Scientist: The target is the CRISPR-associated protein Csx16 from Gammaproteobacteria: MAVWFVSRHQGAIDWIKTQNIHIDHWVSHLEIDRIQANDIVIGTLPLHMVAQICEKGARFYCLSINLQESLRGQELTASQLAVQQCGLQPFFVKKL

The starting nanobody, numbered sequentially along its chain, is: EVQLVESGGGLVQAGGSLRLSCVASGITISGYAMAWYRQPPGNERDWVATILGRFPTYADSVKGRFTVSRDNAKNTLYLQMNSLEPEDTATYYCWDFRNKIWGQGTLVTVSS

Predicted complex (target, then binder):
């Protein structure tokens, strides 16, 4: 039963380190075959991958920080607001 | 030595409430991922709730009735169980994702 963090984005990595959460596996992409029941997966992933995680009996937390990346480097105020809106939201996704 | 000890189990009538405690020693649990599981008699251990930092998640069967929380000053994880039902009867265990350890369990019996 392990905690996975899945991201290529340094901003996401920096933010999660401020949350005081122990991470077992830091990966840039998820290999679904490595996920076991009762694992925790944190990241921003396509719905079909989240459905596969949930089907395996793992728990998924969506990391919400990349929606405002288009404003990065252009407006510090917008970037500050985007960072302030960062969070972890649990999701259960089932493929119909 | 790292140890988790659950307490607060007992016999309760349907519709009642209990608060379970999981006291950690030898580690600090603040900000770490921890979970509650339960094992009904004759069944496998089922997930109940997880707290990931400040972000809780619940099994559908307990959502709205159970609340997981943490008291950093007491190094204690809690499970507040309200509106208890006979199907909530189980031994309840806490799990620490960092140290990969279980507690010893506390028995909850819900009578109708």
């Amino acid at each position: 039963m392990a905690v996975w963090f899945v991201s290529r984005h340094q901003g996401a990595i920096d933010w999660i380190k401020t949350q005081n959460i122990h991470i077992d596996h830091w990966v840039s992409h998820l290999e679904i075959d490595r996920i076991q029941a009762n694992d925790i997966v944190i990241g921003t992933l396509p719905l079909h991958m989240v459905a596969q995680i949930c089907e395996k009996g793992a728990r998924f937390y969506c990391l919400s920080i990349n929606l405002q990346e288009s404003l990065r480097g252009q407006e510090l105020t917008a970037s500050q607001l985007a960072v302030q809106q960062c969070g972890l939201q649990p999701f259960f996704v089932k493929k119909l | 030595e790292v140890q988790l000890v659950e307490s607060g189990g007992g016999l309760v009538q349907a519709g009642g409430s209990l608060r379970l405690s999981c006291v950690a020693s030898g580690i600090t649990i603040s900000g770490y991922a921890m979970a509650w599981y339960r094992q009904p008699p004759g069944n496998e251990r089922d997930w109940v709730a997880t707290i990931l930092g400040r972000f809780p998640t619940y099994a559908d069967s307990v959502k709205g009735r159970f609340t997981v929380s943490r008291d950093n000053a007491k190094n204690t994880l809690y499970l507040q169980m309200n509106s208890l039902e006979p199907e909530d009867t189980a031994t309840y265990y806490c799990w620490d994702f960092r140290n990969k350890i279980w507690g010893q369990g506390t028995l909850v019996t819900v009578s109708s």

All structures and outcomes here are computed predictions, not measurements.

The first step changes the binder's phenylalanine 55 to tyrosine in CDR2 and arginine 98 to lysine in CDR3. The old residues rest against the target's Leu88 and His22, respectively. What happens?

Colleague: The pair is predicted to improve binding and becomes the parent, the design we build on. Tyr55 keeps target Leu88 and adds Tyr61 and Gly87, while Lys98 stays against His22. The wider contact may help, though neither change is isolated.

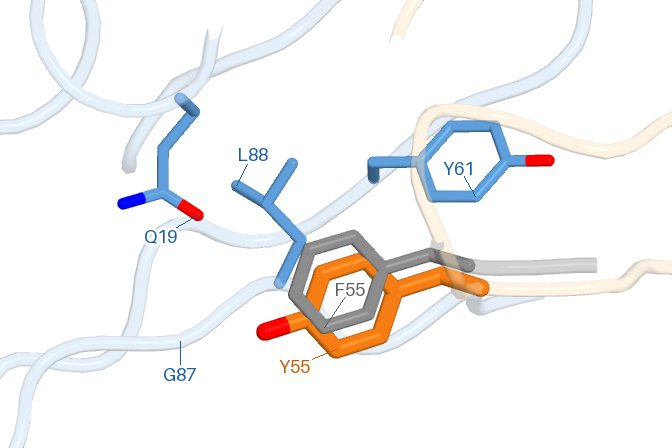
Phenylalanine 55 to tyrosine, old side chain gray and new orange, with target Tyr61, Gly87 and Leu88 in blue. Each close-up shows one of several predicted models, with close polar atoms joined by dashes; some don't hold up in repeat predictions, and the text doesn't count them.

Scientist: What about proline 56 to threonine, tryptophan 95 to glutamate and phenylalanine 97 to tyrosine? Pro56 grazes target Tyr61 and Pro90. Both CDR3 aromatics touch target Met1, and Phe97 also meets Val3 and Ile40.

Colleague: This is predicted to impair binding. Thr56 has no lasting contact, and Tyr97 hydrogen-bonds to the target's Asn38 backbone but loses Val3. Glu95 still meets Met1, though a carboxylate probably suits that greasy side chain less well.

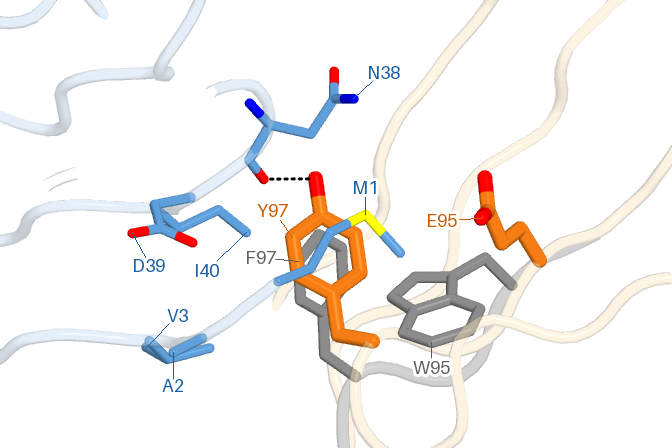
Phenylalanine 97 to tyrosine and tryptophan 95 to glutamate, near target Met1, Val3, Asn38 and Ile40.

Scientist: Next come threonine 50 to glutamine, proline 56 to leucine and lysine 100 to arginine. In CDR2, Thr50 brushes target Ile40 and Tyr61, and Pro56 brushes Tyr61 and Pro90. CDR3's Lys100 bonds to the target's Met1 backbone and forms a salt bridge with Asp24.

Colleague: Together they are predicted to impair binding. Arg100 keeps both interactions, and Gln50 gains hydrogen bonds to target Arg59 and Tyr61, so the contacts offer little explanation. Leu56 has no stable partner, and losing proline's rigidity may matter.

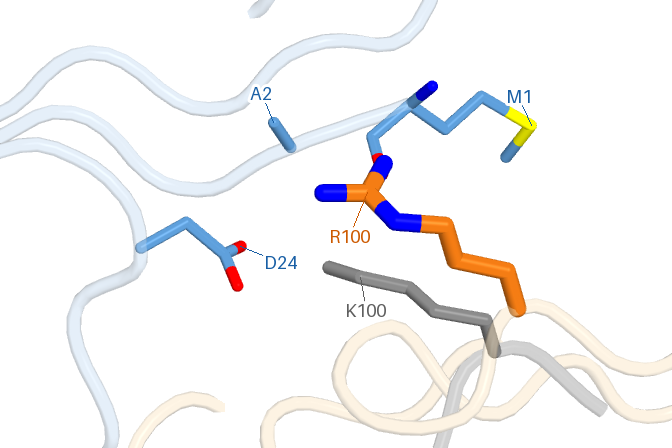
Lysine 100 to arginine, beside target Met1, Ala2 and Asp24.

Scientist: And just proline 56 to arginine with lysine 100 to arginine, starting from those same contacts?

Colleague: That is predicted to impair binding greatly. Arg56 finds no steady contact, and Arg100 only skims target Met1, Ala2 and Asp24. Since Arg100 held the salt bridge in the previous step, its effect probably depends on the accompanying changes.

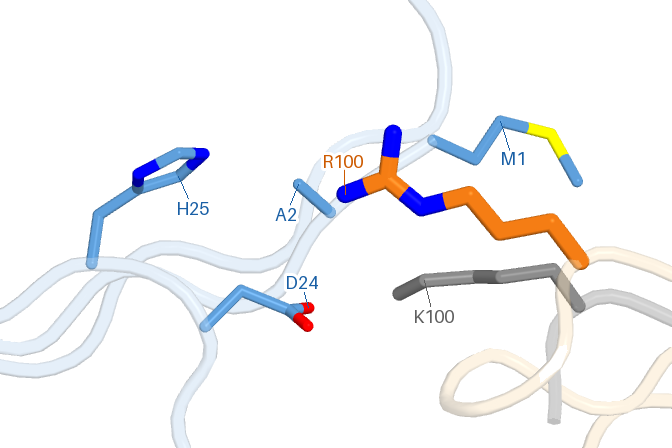
Lysine 100 to arginine, with target Met1, Asp24 and His25.

Scientist: How about glycine 31 to threonine, tyrosine 55 to leucine and phenylalanine 97 to leucine? CDR1's Gly31 grazes target Asn20 and Ile21. Tyr55 covers target Tyr61, Gly87 and Leu88, and Phe97 covers Met1, Val3 and Ile40.

Colleague: Binding is predicted to be severely impaired. Thr31 gains contact with target Asn20 and a backbone bond to His22, but Leu55 loses Gly87 and Leu97 retains only Ile40. Position 97 may need a ring to span its patch.

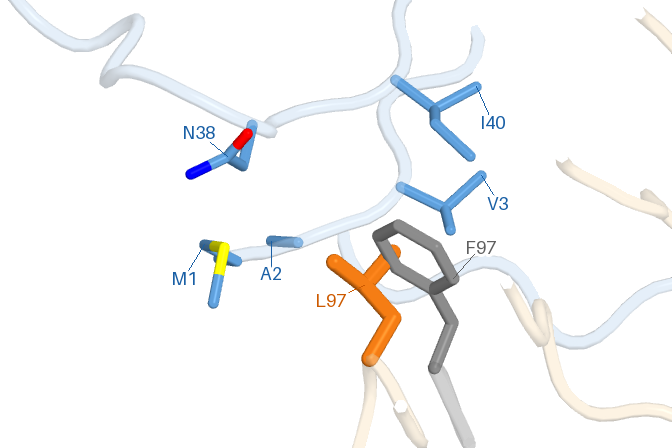
Phenylalanine 97 to leucine, near target Met1, Val3 and Ile40.

Scientist: From the same parent, take tyrosine 55 to isoleucine, threonine 57 to asparagine and phenylalanine 97 to tyrosine. Positions 55 and 97 start as before, while CDR2's Thr57 hydrogen-bonds to target Tyr61 and touches Pro90.

Colleague: These are predicted to improve binding, and all three carry forward. Ile55 lies against target Tyr61, Leu88 and Pro90, while Asn57 keeps only Pro90. Tyr97 preserves phenylalanine's packing and bonds to the target's Asn38 backbone. That plausibly helps, although Tyr97 also appeared in the losing second step.

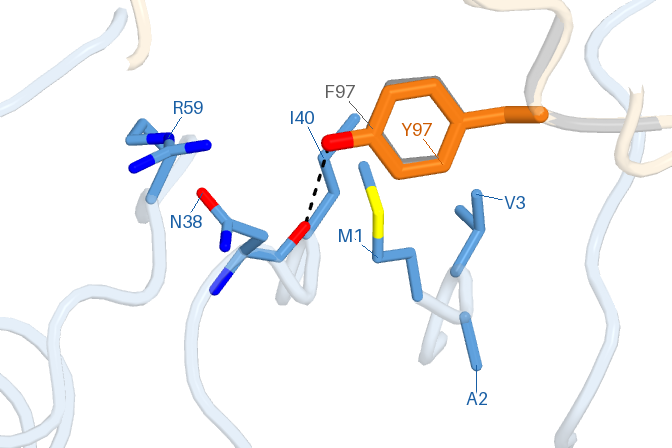
Phenylalanine 97 to tyrosine, among target Met1, Val3, Asn38 and Ile40.

Scientist: What follows from lysine 98 to leucine and lysine 100 to valine? The first touches target His22, and the second holds Met1 and Asp24.

Colleague: They are predicted to impair binding sharply, and no reliable bound arrangement emerges. Valine cannot form the salt bridge, a likely cost, but Leu98 may contribute too.

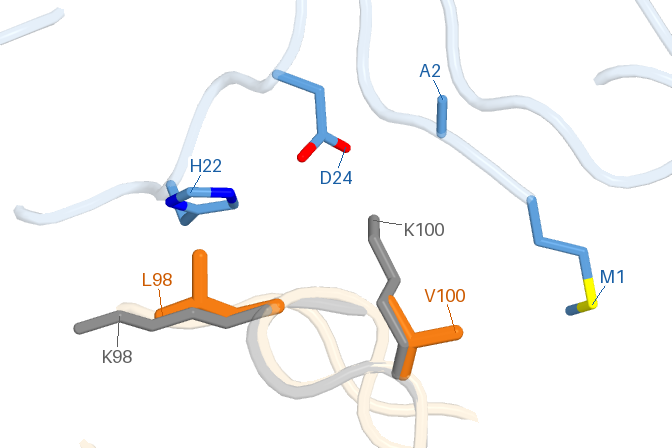
Lysine 100 to valine and lysine 98 to leucine, overlaid on the parent's pose by target Met1, His22 and Asp24.

Scientist: Consider serine 30 to threonine and leucine 52 to glycine. CDR1's Ser30 has a backbone hydrogen bond to target Asn20, and CDR2's Leu52 nestles against target Ile21, Ile42 and Tyr61.

Colleague: The prediction is greatly impaired binding, with the nanobody's placement uncertain. Glycine has no side chain, so it probably leaves that hydrophobic patch unfilled.

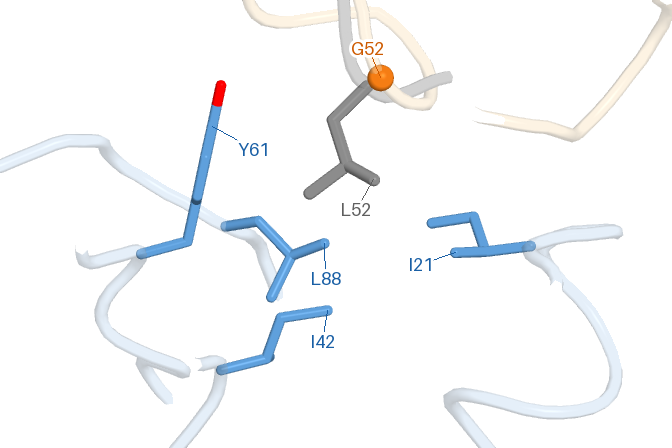
Leucine 52 to glycine, placed in the parent's pose beside target Ile21, Ile42 and Tyr61.

Scientist: And glycine 31 to tryptophan, glycine 53 to alanine and tyrosine 97 to arginine? Both glycines skim target Ile21, with Gly31 also near Asn20. Tyr97 engages target Met1, Val3, Ile40 and Asn38.

Colleague: This set is predicted to impair binding heavily, leaving no trustworthy contacts to read. Charge on a hydrophobic patch or crowding where the glycines were could be responsible.

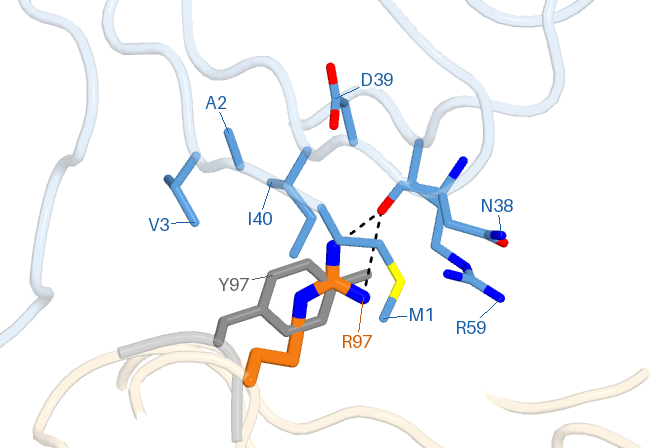
Tyrosine 97 to arginine, with target Met1, Val3, Asn38 and Ile40.

Scientist: Suppose we change serine 30 to tyrosine, leucine 52 to serine and tyrosine 97 to phenylalanine. On the target, they meet Asn20, the Ile21 patch and the Val3 patch, respectively.

Colleague: That is predicted to impair binding badly, without a dependable complex. Earlier parents accommodated Phe97, so suspicion falls on small, polar Ser52 or bulky Tyr30.

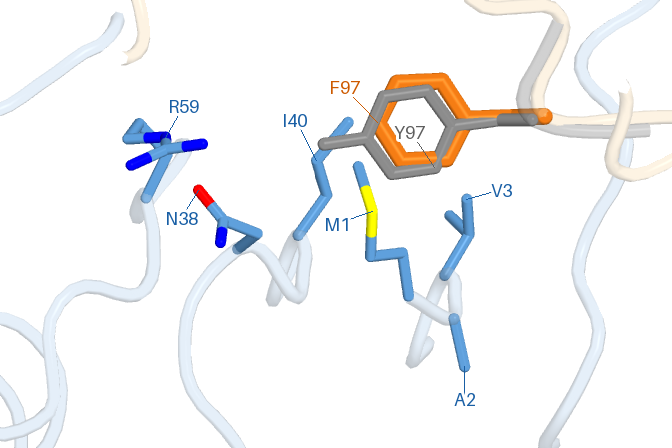
Tyrosine 97 to phenylalanine, superimposed on the parent's pose near target Met1, Val3, Asn38 and Ile40.

Scientist: What of glycine 31 to asparagine, asparagine 57 to serine and lysine 100 to arginine? Gly31 brushes target Asn20 and Ile21, Asn57 touches Pro90, and Lys100 holds Met1 and Asp24.

Colleague: Predicted binding is essentially unchanged, so the parent stays. Asn31 meets target Asn20 and bonds to the Gln19 backbone, and Ser57 keeps Pro90. Arg100 retains the salt bridge but loses the Met1 bond. Gains and losses may cancel.

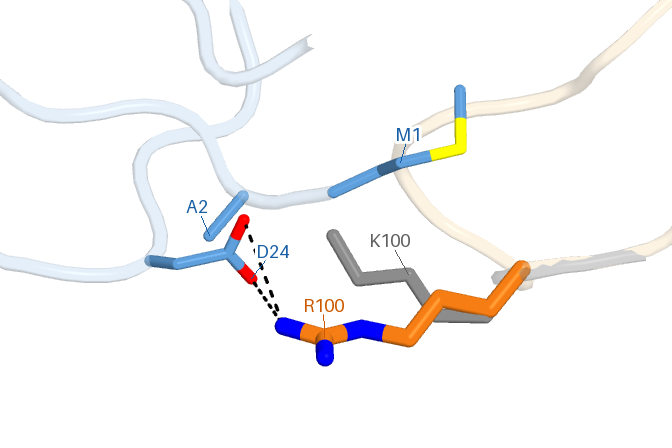
Lysine 100 to arginine, alongside target Met1, Ala2 and Asp24.

Scientist: What happens with leucine 52 to tryptophan and tyrosine 97 to asparagine? Leu52 covers target Ile21, Ile42 and Tyr61, and Tyr97 engages target Met1, Val3, Ile40 and Asn38.

Colleague: Binding is predicted to be strongly impaired, with no credible fit to the target. Tryptophan may be too large for one patch, and asparagine too small and polar for the other.

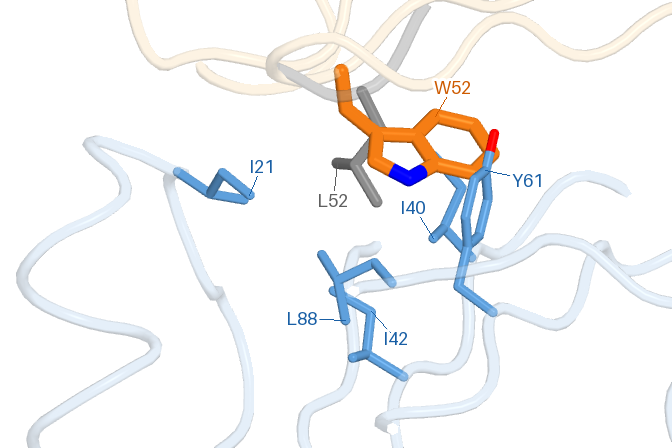
Leucine 52 to tryptophan, set in the parent's pose by target Ile21, Ile42 and Tyr61.

Scientist: Now glycine 31 to isoleucine, asparagine 57 to aspartate and tryptophan 95 to valine. Their target neighbors include Asn20, Pro90 and Met1, in that order.

Colleague: The combination is predicted to impair binding, so the parent stays. All three touch those neighbors, and Ile31 adds a backbone bond with target His22. However, the binder's unchanged Lys100 loses its salt bridge to Asp24, which may be part of the cost.

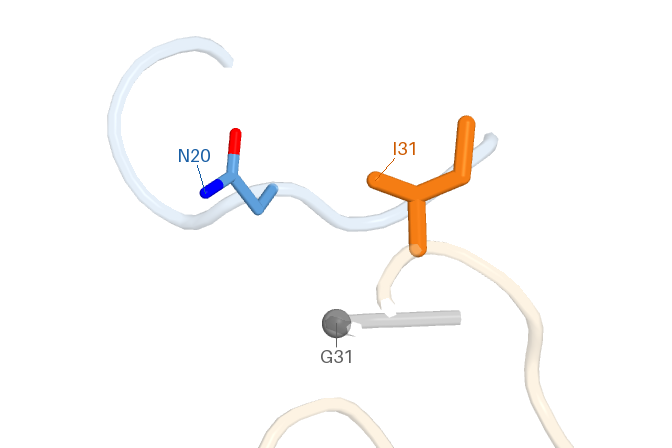
Glycine 31 to isoleucine, beside target Asn20.

Scientist: What about serine 30 to aspartate, tyrosine 32 to histidine and arginine 54 to lysine? Ser30 has its backbone bond to target Asn20, Tyr32 grazes Asn20 and His22, and CDR2's Arg54 has no regular partner.

Colleague: This is predicted to improve binding and becomes the parent. Asp30 hydrogen-bonds to target Asn20, while His32 and Lys54 make no persistent contact. The binder's Gly31 gains a backbone bond with His22, and Tyr97 reaches Ala2. CDR1 may sit better, though that backbone bond also appears in losing variants.

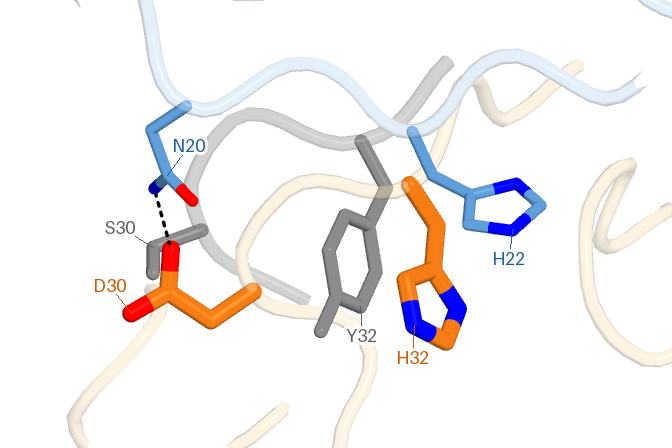
Serine 30 to aspartate and tyrosine 32 to histidine, near target Asn20 and His22.

Scientist: And leucine 52 to serine with lysine 98 to tyrosine? Leu52 occupies the target's Ile21 patch, and Lys98 touches His22.

Colleague: They are predicted to impair binding severely, and the placement is unreliable. Lost hydrophobic packing at 52 is again a plausible cause.

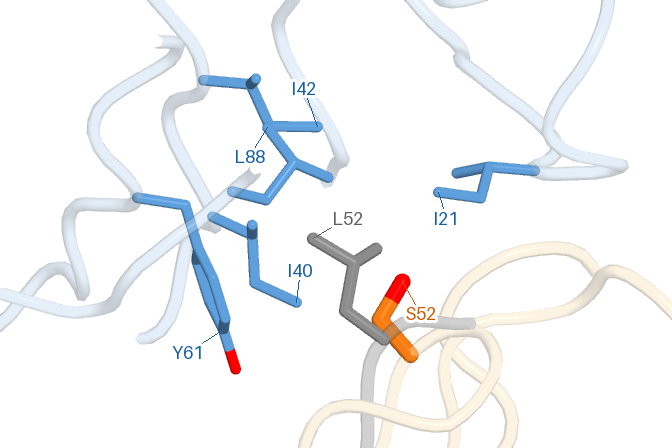
Leucine 52 to serine, overlaid on the parent's pose with target Ile21, Ile42 and Tyr61.

Scientist: How do leucine 52 to valine, tyrosine 97 to lysine and lysine 100 to leucine fare? The old residues hold the target's two hydrophobic patches and Asp24.

Colleague: Predicted binding is greatly impaired, with no convincing complex. Three likely anchors change together, so their effects cannot be separated.

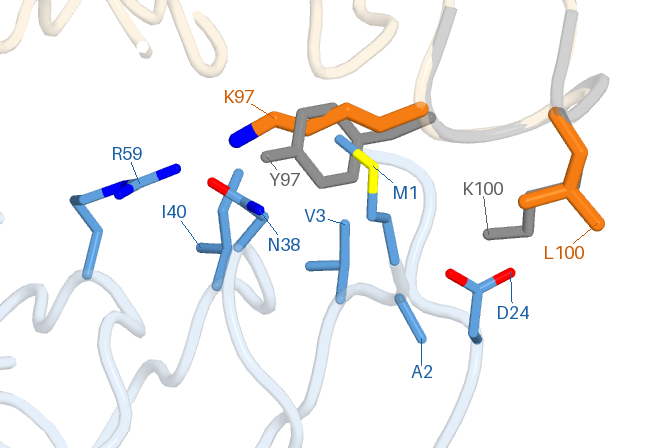
Tyrosine 97 to lysine and lysine 100 to leucine, in the parent's pose near target Met1, Val3, Asp24 and Ile40.

Scientist: Which design comes out best?

Colleague: It carries Asp30, His32, Lys54, Ile55, Asn57, Tyr97 and Lys98, and is predicted to bind far better than the start, with a confidently modelled interface: EVQLVESGGGLVQAGGSLRLSCVASGITIDGHAMAWYRQPPGNERDWVATILGKIPNYADSVKGRFTVSRDNAKNTLYLQMNSLEPEDTATYYCWDYKNKIWGQGTLVTVSS

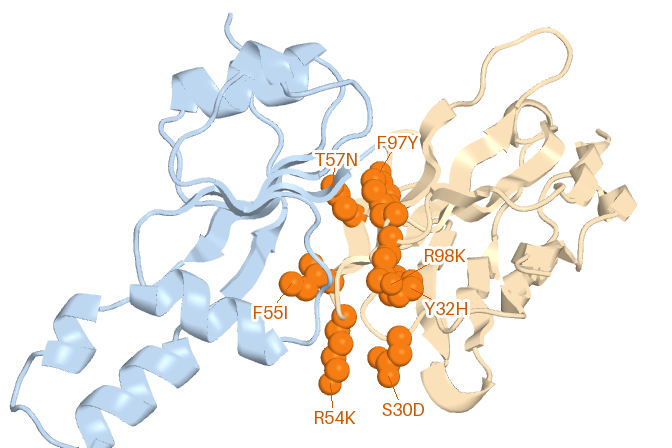
The whole complex, target pale blue and binder pale orange, with side chains differing from the start as orange spheres.

Scientist: What does this target want from a binder?

Colleague: The predictions favor medium-sized hydrophobic side chains in CDR2: Leu52 against target Ile21, Ile42 and Tyr61, and Ile55 against Tyr61 and Leu88. In CDR3 they favor an aromatic at 97, with tyrosine covering target Met1 through Val3 and Ile40 while bonding to Asn38, and a positive charge at 100 facing Asp24. The binder's Tyr37, Trp95 and Trp102 surround target Met1, and CDR1 hydrogen-bonds to Asn20 and His22.

They disfavor replacing the binder's Leu52, Pro56 or Trp95, removing the ring at 97, or neutralizing 100. Every step combines changes, so these single-position preferences remain inferences.